# Side-chain changes in a minibinder against a Chloroflexota histidine kinase

A helical surface that mixes exposed hydrophobic side chains with acidic and hydroxyl groups poses a chemical problem: a binder must cover the former without leaving the latter buried and unpaired. The site examined here was such a surface on a histidine kinase from Chloroflexota, represented by a sequence that may be a single domain. All structures and outcomes described were computed, and none came from a binding measurement.

Target sequence: MPNIDQATFDNLKQMSGEDFINELIDTCLEDAPKLVMELRAALAAQDSDSFRRAAHSLKSNAATFGALGVAELAKELETLGRENRLTDAGNRLTVLDEAVKSACSELRGLKS

Starting minibinder, 71 residues: DEEDEEDDEREQRLSLFFLVLNFLSRYVRRKRKKGKRGFNREKVRQMIKRASYYFGDDEVADYFLEVFFNQ

Computed backbone of the complex, before any changes:
């Protein structure tokens, strides 16, 4: 199954235009791995506020580009941060990291 | 019932519009922090205008153009 919802990505591309979409993709490709690293650091530090903020940013970026599975995982993590329940994260960060890598690989292939 | 469906669809369109605006705000902030003069201000402006046309809310778009580019 594709990691990027085609209708969502096509809407973004139509709004950005062919000349701008690649720059937006590059911004997302740069940000997503950094946000995963921020989530890992916040979890290790038990910093719920930093965890919530990084999860929120990843959720927003993922939803914009149509990475809806990543967005749902990030939404779950945002809730854990908001509720100060980082000990309940389980393996979600590992699952998220794999989903982010898959979505980023697909986004890279969508560049012209 | 039709009014409820139109309200739900309008709320969904507004949610997508704000999602795009939020992403663009982060993009602009990051380019400004890096000291880059050459971020595509005109492309951002055009994208906001296209999004407002697609979602049917020119007043919100005009507000965000003022906030983005007059600060």
């Amino acid at each position: 199954m594709p990691n990027i919802d085609q209708a969502t990505f096509d809407n973004l591309k139509q709004m950005s235009g062919e000349d701008f979409i690649n720059e937006l993709i590059d911004t997302c490709l740069e940000d997503a791995p950094k946000l995963v690293m921020e989530l890992r650091a916040a979890l290790a530090a038990q910093d719920s506020d930093s965890f919530r903020r990084a999860a929120h940013s990843l959720k927003s970026n993922a939803a914009t580009f149509g990475a809806l599975g990543v967005a749902e995982l990030a939404k779950e993590l945002e809730t854990l941060g908001r509720e100060n329940r980082l000990t309940d994260a389980g393996n979600r960060l590992t699952v998220l990291d794999e989903a982010v890598k898959s979505a980023c690989s697909e986004l890279r292939g969508l560049k012209s | 019932d039709e009014e409820d469906e139109e309200d739900d669809e309008r709320e969904q369109r507004l949610s997508l519009f704000f999602l795009v605006l939020n992403f663009l705000s982060r993009y602009v902030r990051r380019k400004r922090k890096k000291g880059k003069r050459g971020f595509n201000r005109e492309k951002v402006r055009q994208m906001i205008k296209r999004a407002s046309y697609y979602f049917g809310d020119d007043e919100v778009a005009d507000y965000f153009l003022e906030v983005f580019f007059n600060q």

From the binder's first helix, Phe23 lay against target Leu24, Asn61, Thr64 and Phe65, while Tyr27 reached target Phe20 and its neighbours. The second helix covered target Met15 and Phe20, and basic residues in the connecting loop met target Glu23, Glu30 and Asp31. Each variant was made from, and compared with, the best design at that point, termed the parent sequence.

## p.Leu19Ile + p.Arg26His + p.Asn40Thr + p.Arg50Leu

These four changes came out far behind in the prediction, with no reliable binding arrangement. In the parent sequence, Leu19 had touched target Ser60, Ala63 and Thr64, Arg26 had hydrogen-bonded to target Ser57, and Asn40 had only grazed the target. Leucine cannot reproduce the hydrogen bonding of Arg50 to the target backbone at Met15 and Ser16, one possible cost among several.

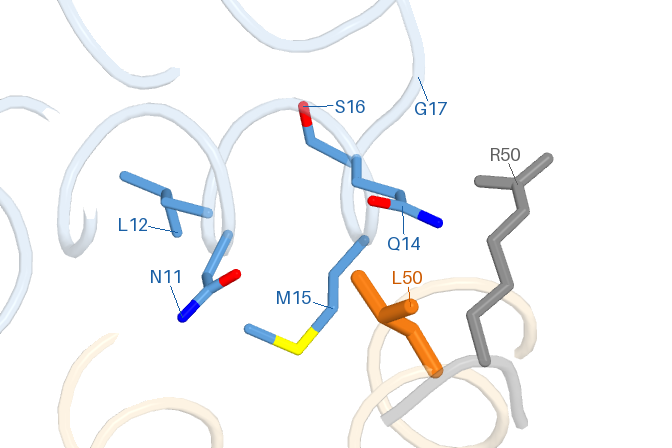
The p.Arg50Leu change, with the old side chain in gray, the new in orange and target residues, including Met15 and Ser16, in blue. These views use one predicted model apiece and draw its polar contacts as dashes; the description keeps to bonds found in a majority of the models.

## p.Lys34Arg + p.Val44Thr + p.Met47Leu

The prediction placed this chemically conservative set far behind. Binder Lys34 had formed a salt bridge with target Glu30, while Val44 and Met47 had covered target Phe20 from the second helix. Because the variant could not be positioned with confidence, its contacts offered no explanation.

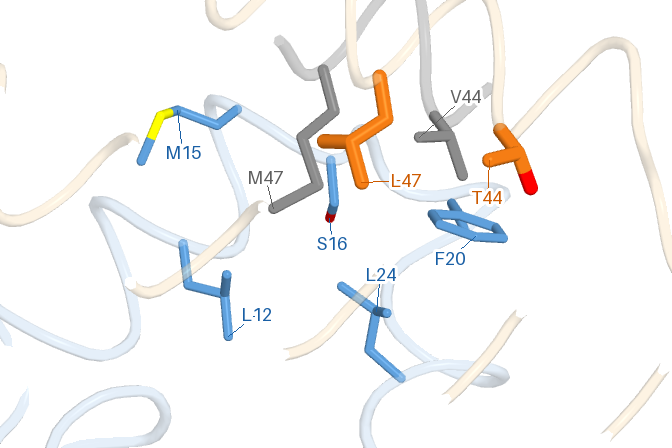
The p.Met47Leu and p.Val44Thr changes beside target Met15, Phe20 and Leu24.

## p.Leu19Arg + p.Phe23Tyr + p.Arg50Leu

This combination fell far behind and yielded no dependable complex. Tyrosine added a hydroxyl to the binder ring lying against target Leu24 and Phe65, where it may have lacked room or a partner. Its effect was inseparable from the charge gained at binder position 19 and lost at 50.

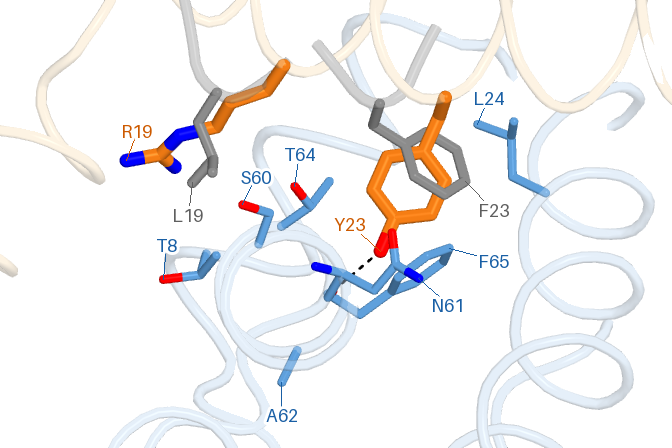
The p.Phe23Tyr and p.Leu19Arg changes near target Leu24, Ser60, Thr64 and Phe65.

## p.Asp8Gln

Exchanging this first-helix acid for an amide left the prediction about level. Neither side chain contacted the target consistently, and the change was not retained.

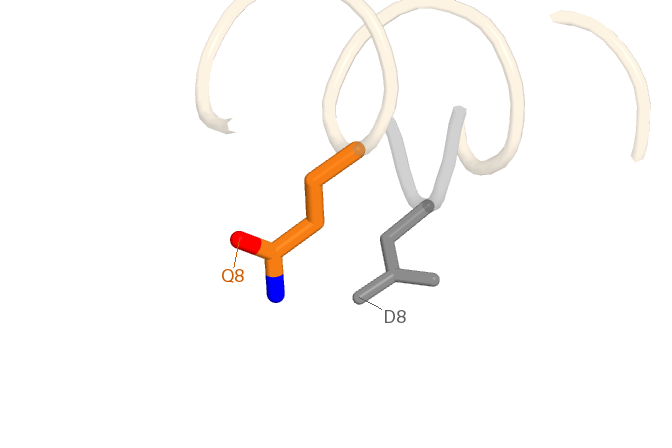
The p.Asp8Gln change, with no target residue near enough to draw.

## p.Phe23Asn + p.Leu24Ala + p.Arg50Asn

With three side chains shortened, the variant came out far behind, its placement unresolved. Asparagine probably could not fill the space that Phe23 had occupied between the target helices. Binder Leu24, which had brushed target Phe20, and Arg50, which had bonded to the target backbone, were removed simultaneously.

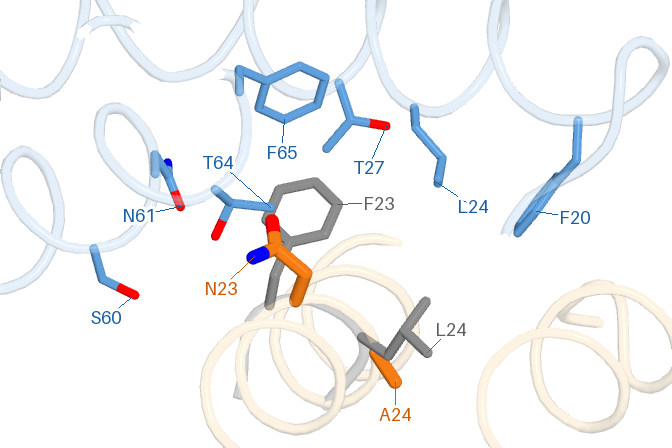
The p.Phe23Asn and p.Leu24Ala changes with target Phe20, Leu24, Asn61 and Phe65.

## p.Leu19His + p.Arg26Asn

This first-helix pair came out ahead in the prediction and entered the parent sequence. Where leucine had offered only packing, His19 lay against target Lys59, Ser60 and Ala63, with a hydrogen bond to Ser60 and a backbone-mediated one to Thr64. An imidazole ring plausibly suited this hydroxyl-rich patch because it can both pack and bond.

The shorter Asn26 gave up arginine's hydrogen bond to target Ser57, but binder Asn22 gained one to target Ser60, and Phe23 reached target Cys28. Neither change was tested alone.

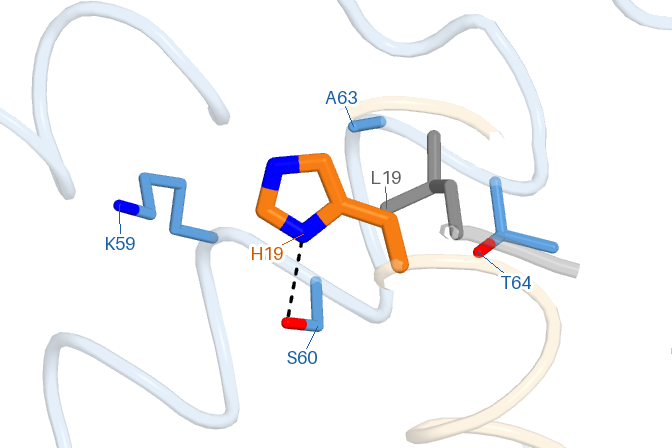
The p.Leu19His change among target Lys59, Ser60, Ala63 and Thr64.

## p.Lys34Ala + p.Lys43Leu + p.Ala51Lys + p.Tyr54Asn

Together these changes put the variant far behind, without a credible docked structure. They removed the lysines paired with target Glu30 and Asp19 and the tyrosine bonded to target Asn11. They also introduced a charge where Ala51 had met target Met15, so both electrostatics and packing may have suffered.

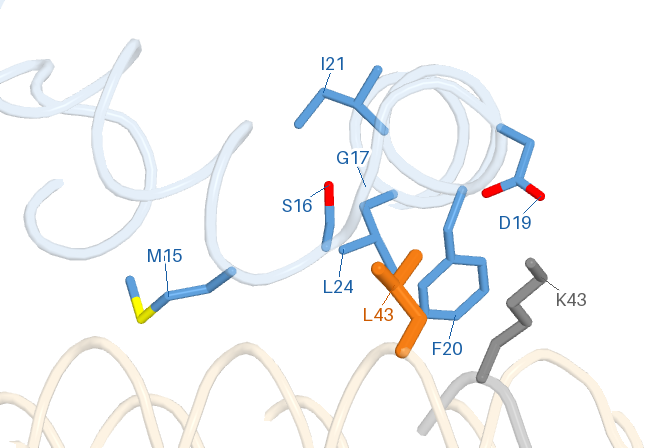
The p.Lys43Leu change near target Asp19 and Phe20.

## p.Phe17Tyr

A hydroxyl added to this first-helix ring made little difference to the prediction and was not kept. Neither residue engaged the target steadily, although the salt bridge from binder Lys34 to target Glu30 disappeared, suggesting that it was dispensable.

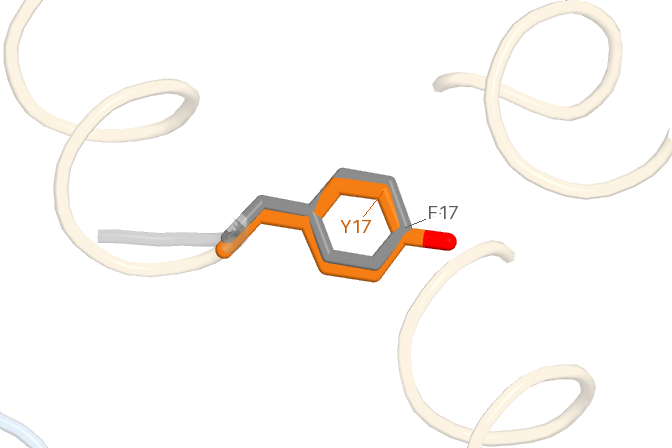
The p.Phe17Tyr change, with no target residue within drawing range.

## p.Leu24Glu + p.Lys31Phe + p.Ala51Asp

The variant bearing these changes finished far behind and could not be docked convincingly. Phenylalanine could not replace the salt bridge from Lys31 to target Glu23. The new carboxylates took positions that had bordered target Leu24 and Met15, nonpolar neighbours unlikely to compensate for their desolvation.

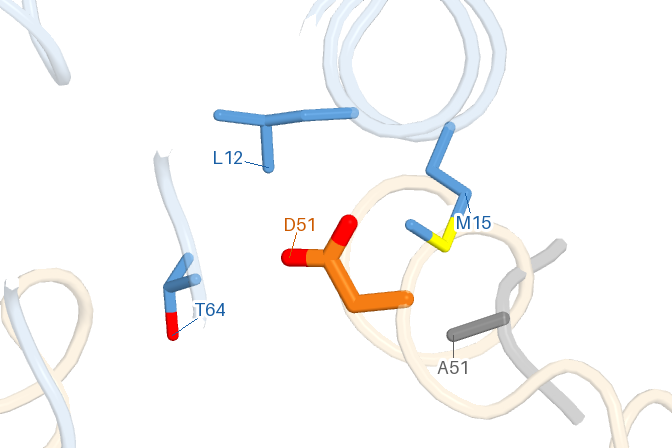
The p.Ala51Asp change with target Leu12, Met15 and Thr64.

## p.Val20Thr + p.Asn22Asp + p.Tyr27Phe + p.Met47Leu

In the prediction this set came out ahead, and all four changes were carried forward. Thr20 packed against target Thr64 and made a backbone hydrogen bond with it, where valine had scarcely made contact. Asp22 preserved the bond to target Ser60, and binder Asn26 gained one to target Asp31.

Phe27 retained the packing against target Phe20, Glu23, Leu24 and Thr27 without tyrosine's hydrogen bond, implying that the ring mattered more than its hydroxyl. Leu47 still covered target Met15, Ser16 and Phe20, but no longer Leu24. The salt bridges of binder Lys34 and Lys43 were lost. The gain could not be assigned to any one change.

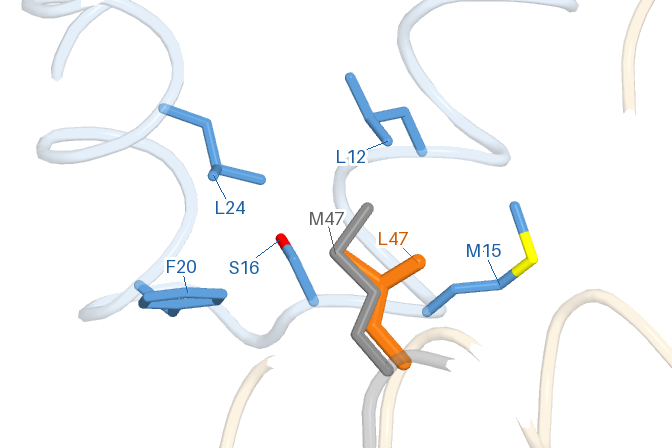
The p.Met47Leu change among target Met15, Ser16, Phe20 and Leu24.

## p.Leu24Ser + p.Lys43Arg

This pair landed far behind the parent sequence, with no trustworthy geometry. Binder Leu24 had made only marginal contact with target Leu24, and Lys43 had rested on target Phe20. Serine may have weakened the binder's own packing, or arginine may have fitted poorly; the contacts did not settle the matter.

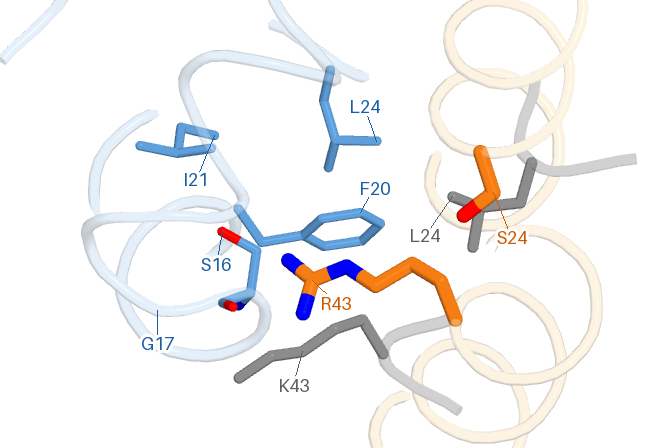
The p.Lys43Arg and p.Leu24Ser changes near target Phe20 and Leu24.

## p.Lys36Ser + p.Lys43Thr

Replacing these second-helix lysines left the variant far behind and its binding mode uncertain. Lys36 had held no persistent contact, whereas Lys43 had lain against target Phe20. Leucine, arginine and threonine at position 43 had now all accompanied large setbacks, which hinted at a preference for lysine's slender, charged chain, although none was tried alone.

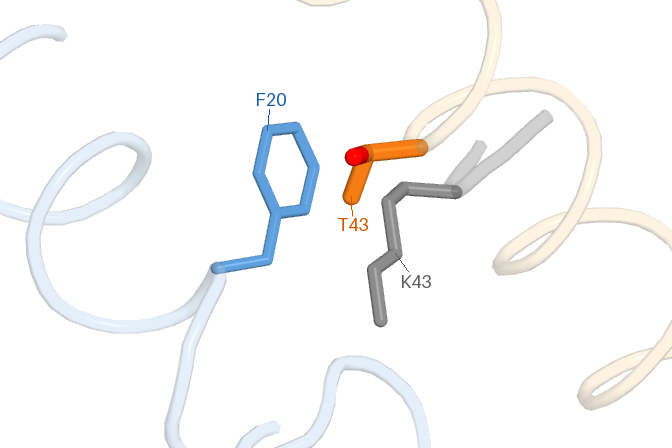
The p.Lys43Thr change beside target Phe20.

## p.His19Gly + p.Asn26Phe + p.Arg30His

These changes came out far behind in the prediction. Gly19 lost histidine's network around target Ser60 and only skimmed Thr64, against which binder Thr20 also ceased to pack. Phe26 lay against target Asp31 and Ser57 but could not supply asparagine's hydrogen bond. His30 touched target Thr27 and hydrogen-bonded to Glu30, replacing salt bridges to Glu30 and Asp31. The new packing apparently did not repay the lost polar interactions.

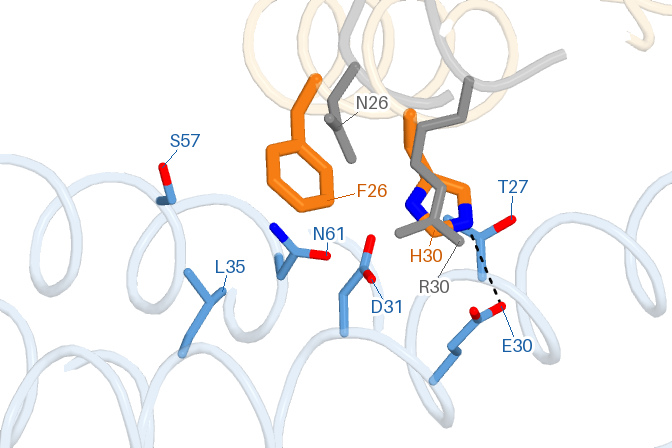
The p.Arg30His and p.Asn26Phe changes facing target Thr27, Glu30, Asp31 and Ser57.

## p.Leu16Phe + p.Phe27Trp + p.Val44Ala + p.Leu47Ala

This redistribution of hydrophobic bulk fell far behind, and no well-defined complex emerged. Larger rings may have crowded target Thr8 and Phe20, previously met by binder Leu16 and Phe27 respectively, while the alanines probably left target Met15 and Phe20 less well covered.

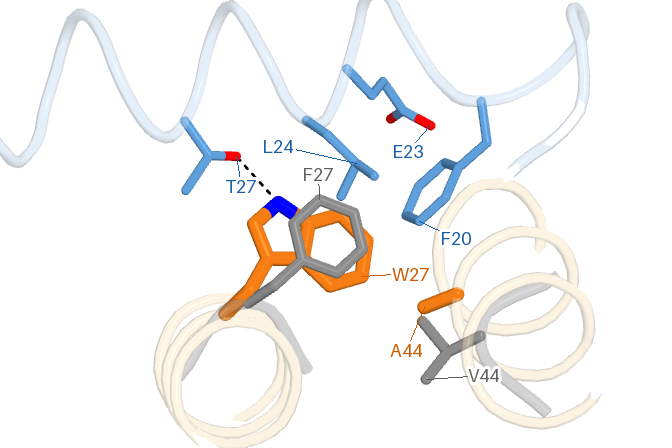
The p.Phe27Trp and p.Val44Ala changes with target Phe20, Glu23, Leu24 and Thr27.

## p.Ala51Met

Methionine at this second-helix position came out ahead in the prediction and was adopted. Like alanine, it contacted target Met15, but its longer, flexible side chain probably covered that residue more fully. This reading also fitted the setbacks in variants carrying lysine or aspartate here. Binder Arg30 gained packing against target Thr27, while Leu47 lost contact with target Phe20, and Phe55 with target Met15. Here the improvement belonged to a single change.

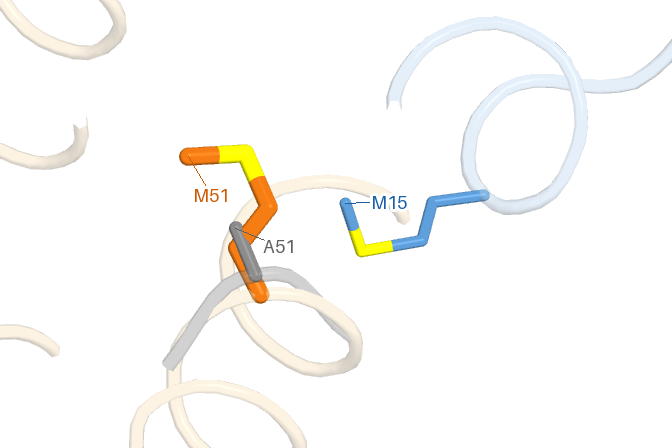
The p.Ala51Met change beside target Met15.

## p.Val67Ile

The prediction was essentially unchanged by this extra methylene group in the third helix. Neither residue had a lasting target contact, and valine remained.

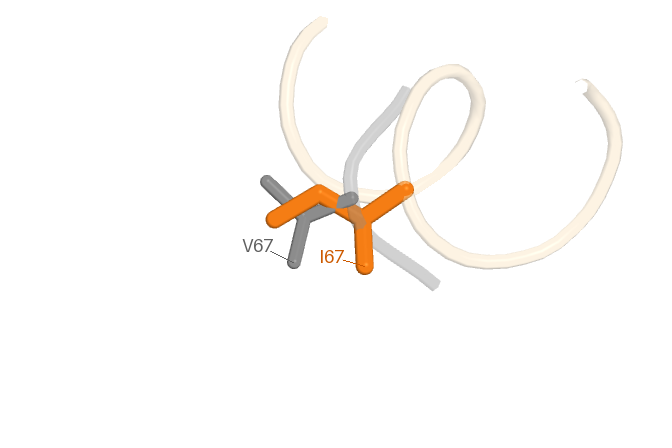
The p.Val67Ile change, with no target residue close enough to appear.

## p.Asp7Glu + p.Val44Thr + p.Arg50Lys

These three changes moved the variant ahead in the prediction, making it the parent sequence. Position 7 stayed out of steady contact, and Thr44 touched target Phe20 more lightly than valine had. Lys50 preserved arginine's packing and backbone hydrogen bond at target Met15.

Elsewhere, binder Lys36, Asn40 and Leu47 gained packing against target Glu23, Phe20 and Leu12 respectively, while Asp22 lost its packing against target Ser60. A small adjustment of the second helix may therefore have contributed. Both Thr44 and Leu47 had earlier fallen far behind alongside Arg34, so their effects seemingly depended on context.

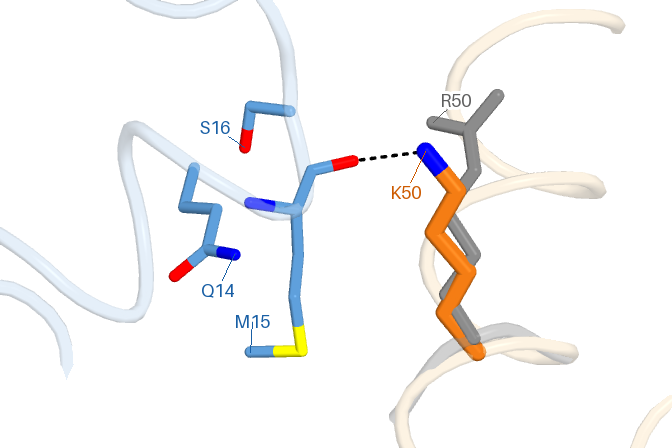
The p.Arg50Lys change near target Gln14, Met15 and Ser16.

## p.Lys34Arg + p.Glu42Asp

This charge-preserving pair came out behind. Neither the loop position nor the second-helix position contacted the target steadily, before or after. Binder Asp22 regained packing against target Ser60 but lost its hydrogen bond to target His56, and Leu47 parted from target Leu12, suggesting an indirect effect.

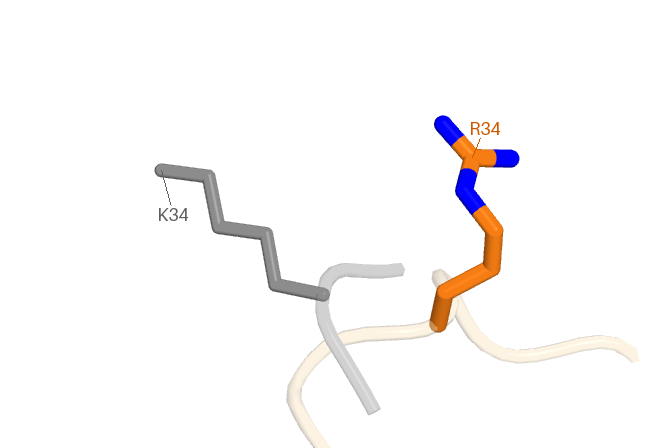
The p.Lys34Arg change, with no target residue near enough to show.

## p.Ser25His + p.Tyr53Ser

The prediction put these changes, in the first and second helices, behind the parent sequence, which was retained. Old and new residues alike lacked stable target contacts, leaving no direct explanation. Again, binder Asp22 gained packing against target Ser60 while Leu47 lost target Leu12.

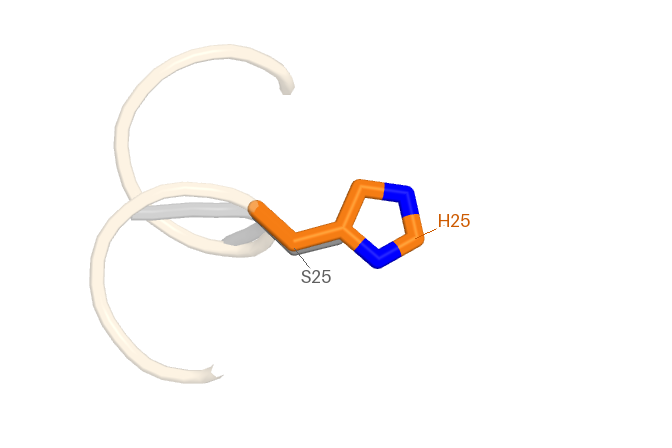
The p.Ser25His change, with no target residue in drawing range.

## The resulting design and the preferences of the site

The best design was the variant that introduced p.Asp7Glu + p.Val44Thr + p.Arg50Lys, having inherited p.Leu19His + p.Val20Thr + p.Asn22Asp + p.Arg26Asn + p.Tyr27Phe + p.Met47Leu + p.Ala51Met. It came out far ahead of the starting design, with a confidently predicted interface.

Final sequence: DEEDEEEDEREQRLSLFFHTLDFLSNFVRRKRKKGKRGFNREKTRQLIKKMSYYFGDDEVADYFLEVFFNQ

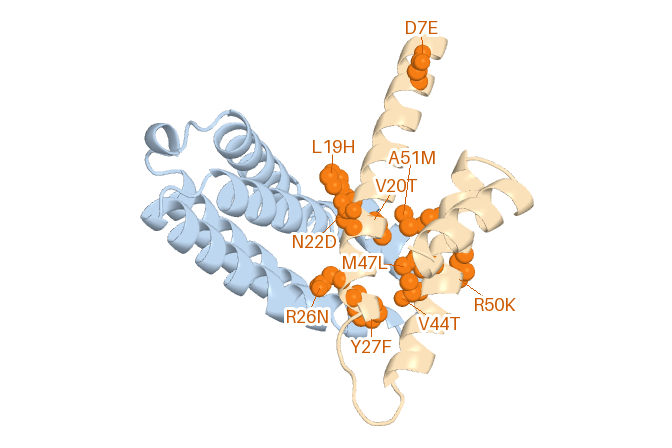
The whole final complex, with the target pale blue, the binder pale orange and side chains differing from the start as orange spheres.

The predictions favored a hydrophobic centre, with binder Phe23 and Phe27 over the patch containing target Phe20, Leu24 and Phe65, and Leu47 and Met51 around target Met15. Only Met51 improved the design in isolation. Beside this centre, they favored lysine at binder position 43 against target Phe20 and a long hydrogen-bond donor at 50 for the target's Met15 backbone.

At the polar margin, the preferred binder residues were His19, Thr20 and Asp22, facing the target stretch from His56 to Thr64, and Tyr54, bonded to target Asn11. Target Glu23, Glu30 and Asp31 were met by donors and positive charges from binder Asn26, Arg30 and Lys36.

On the evidence of combined changes, the predictions disfavored charge at binder position 51, polar replacements for binder Phe23 or Leu24, alanines at 44 and 47, and loss of the polar interactions at 19, 30 and 50. Isolated changes away from the interface brought no predicted benefit.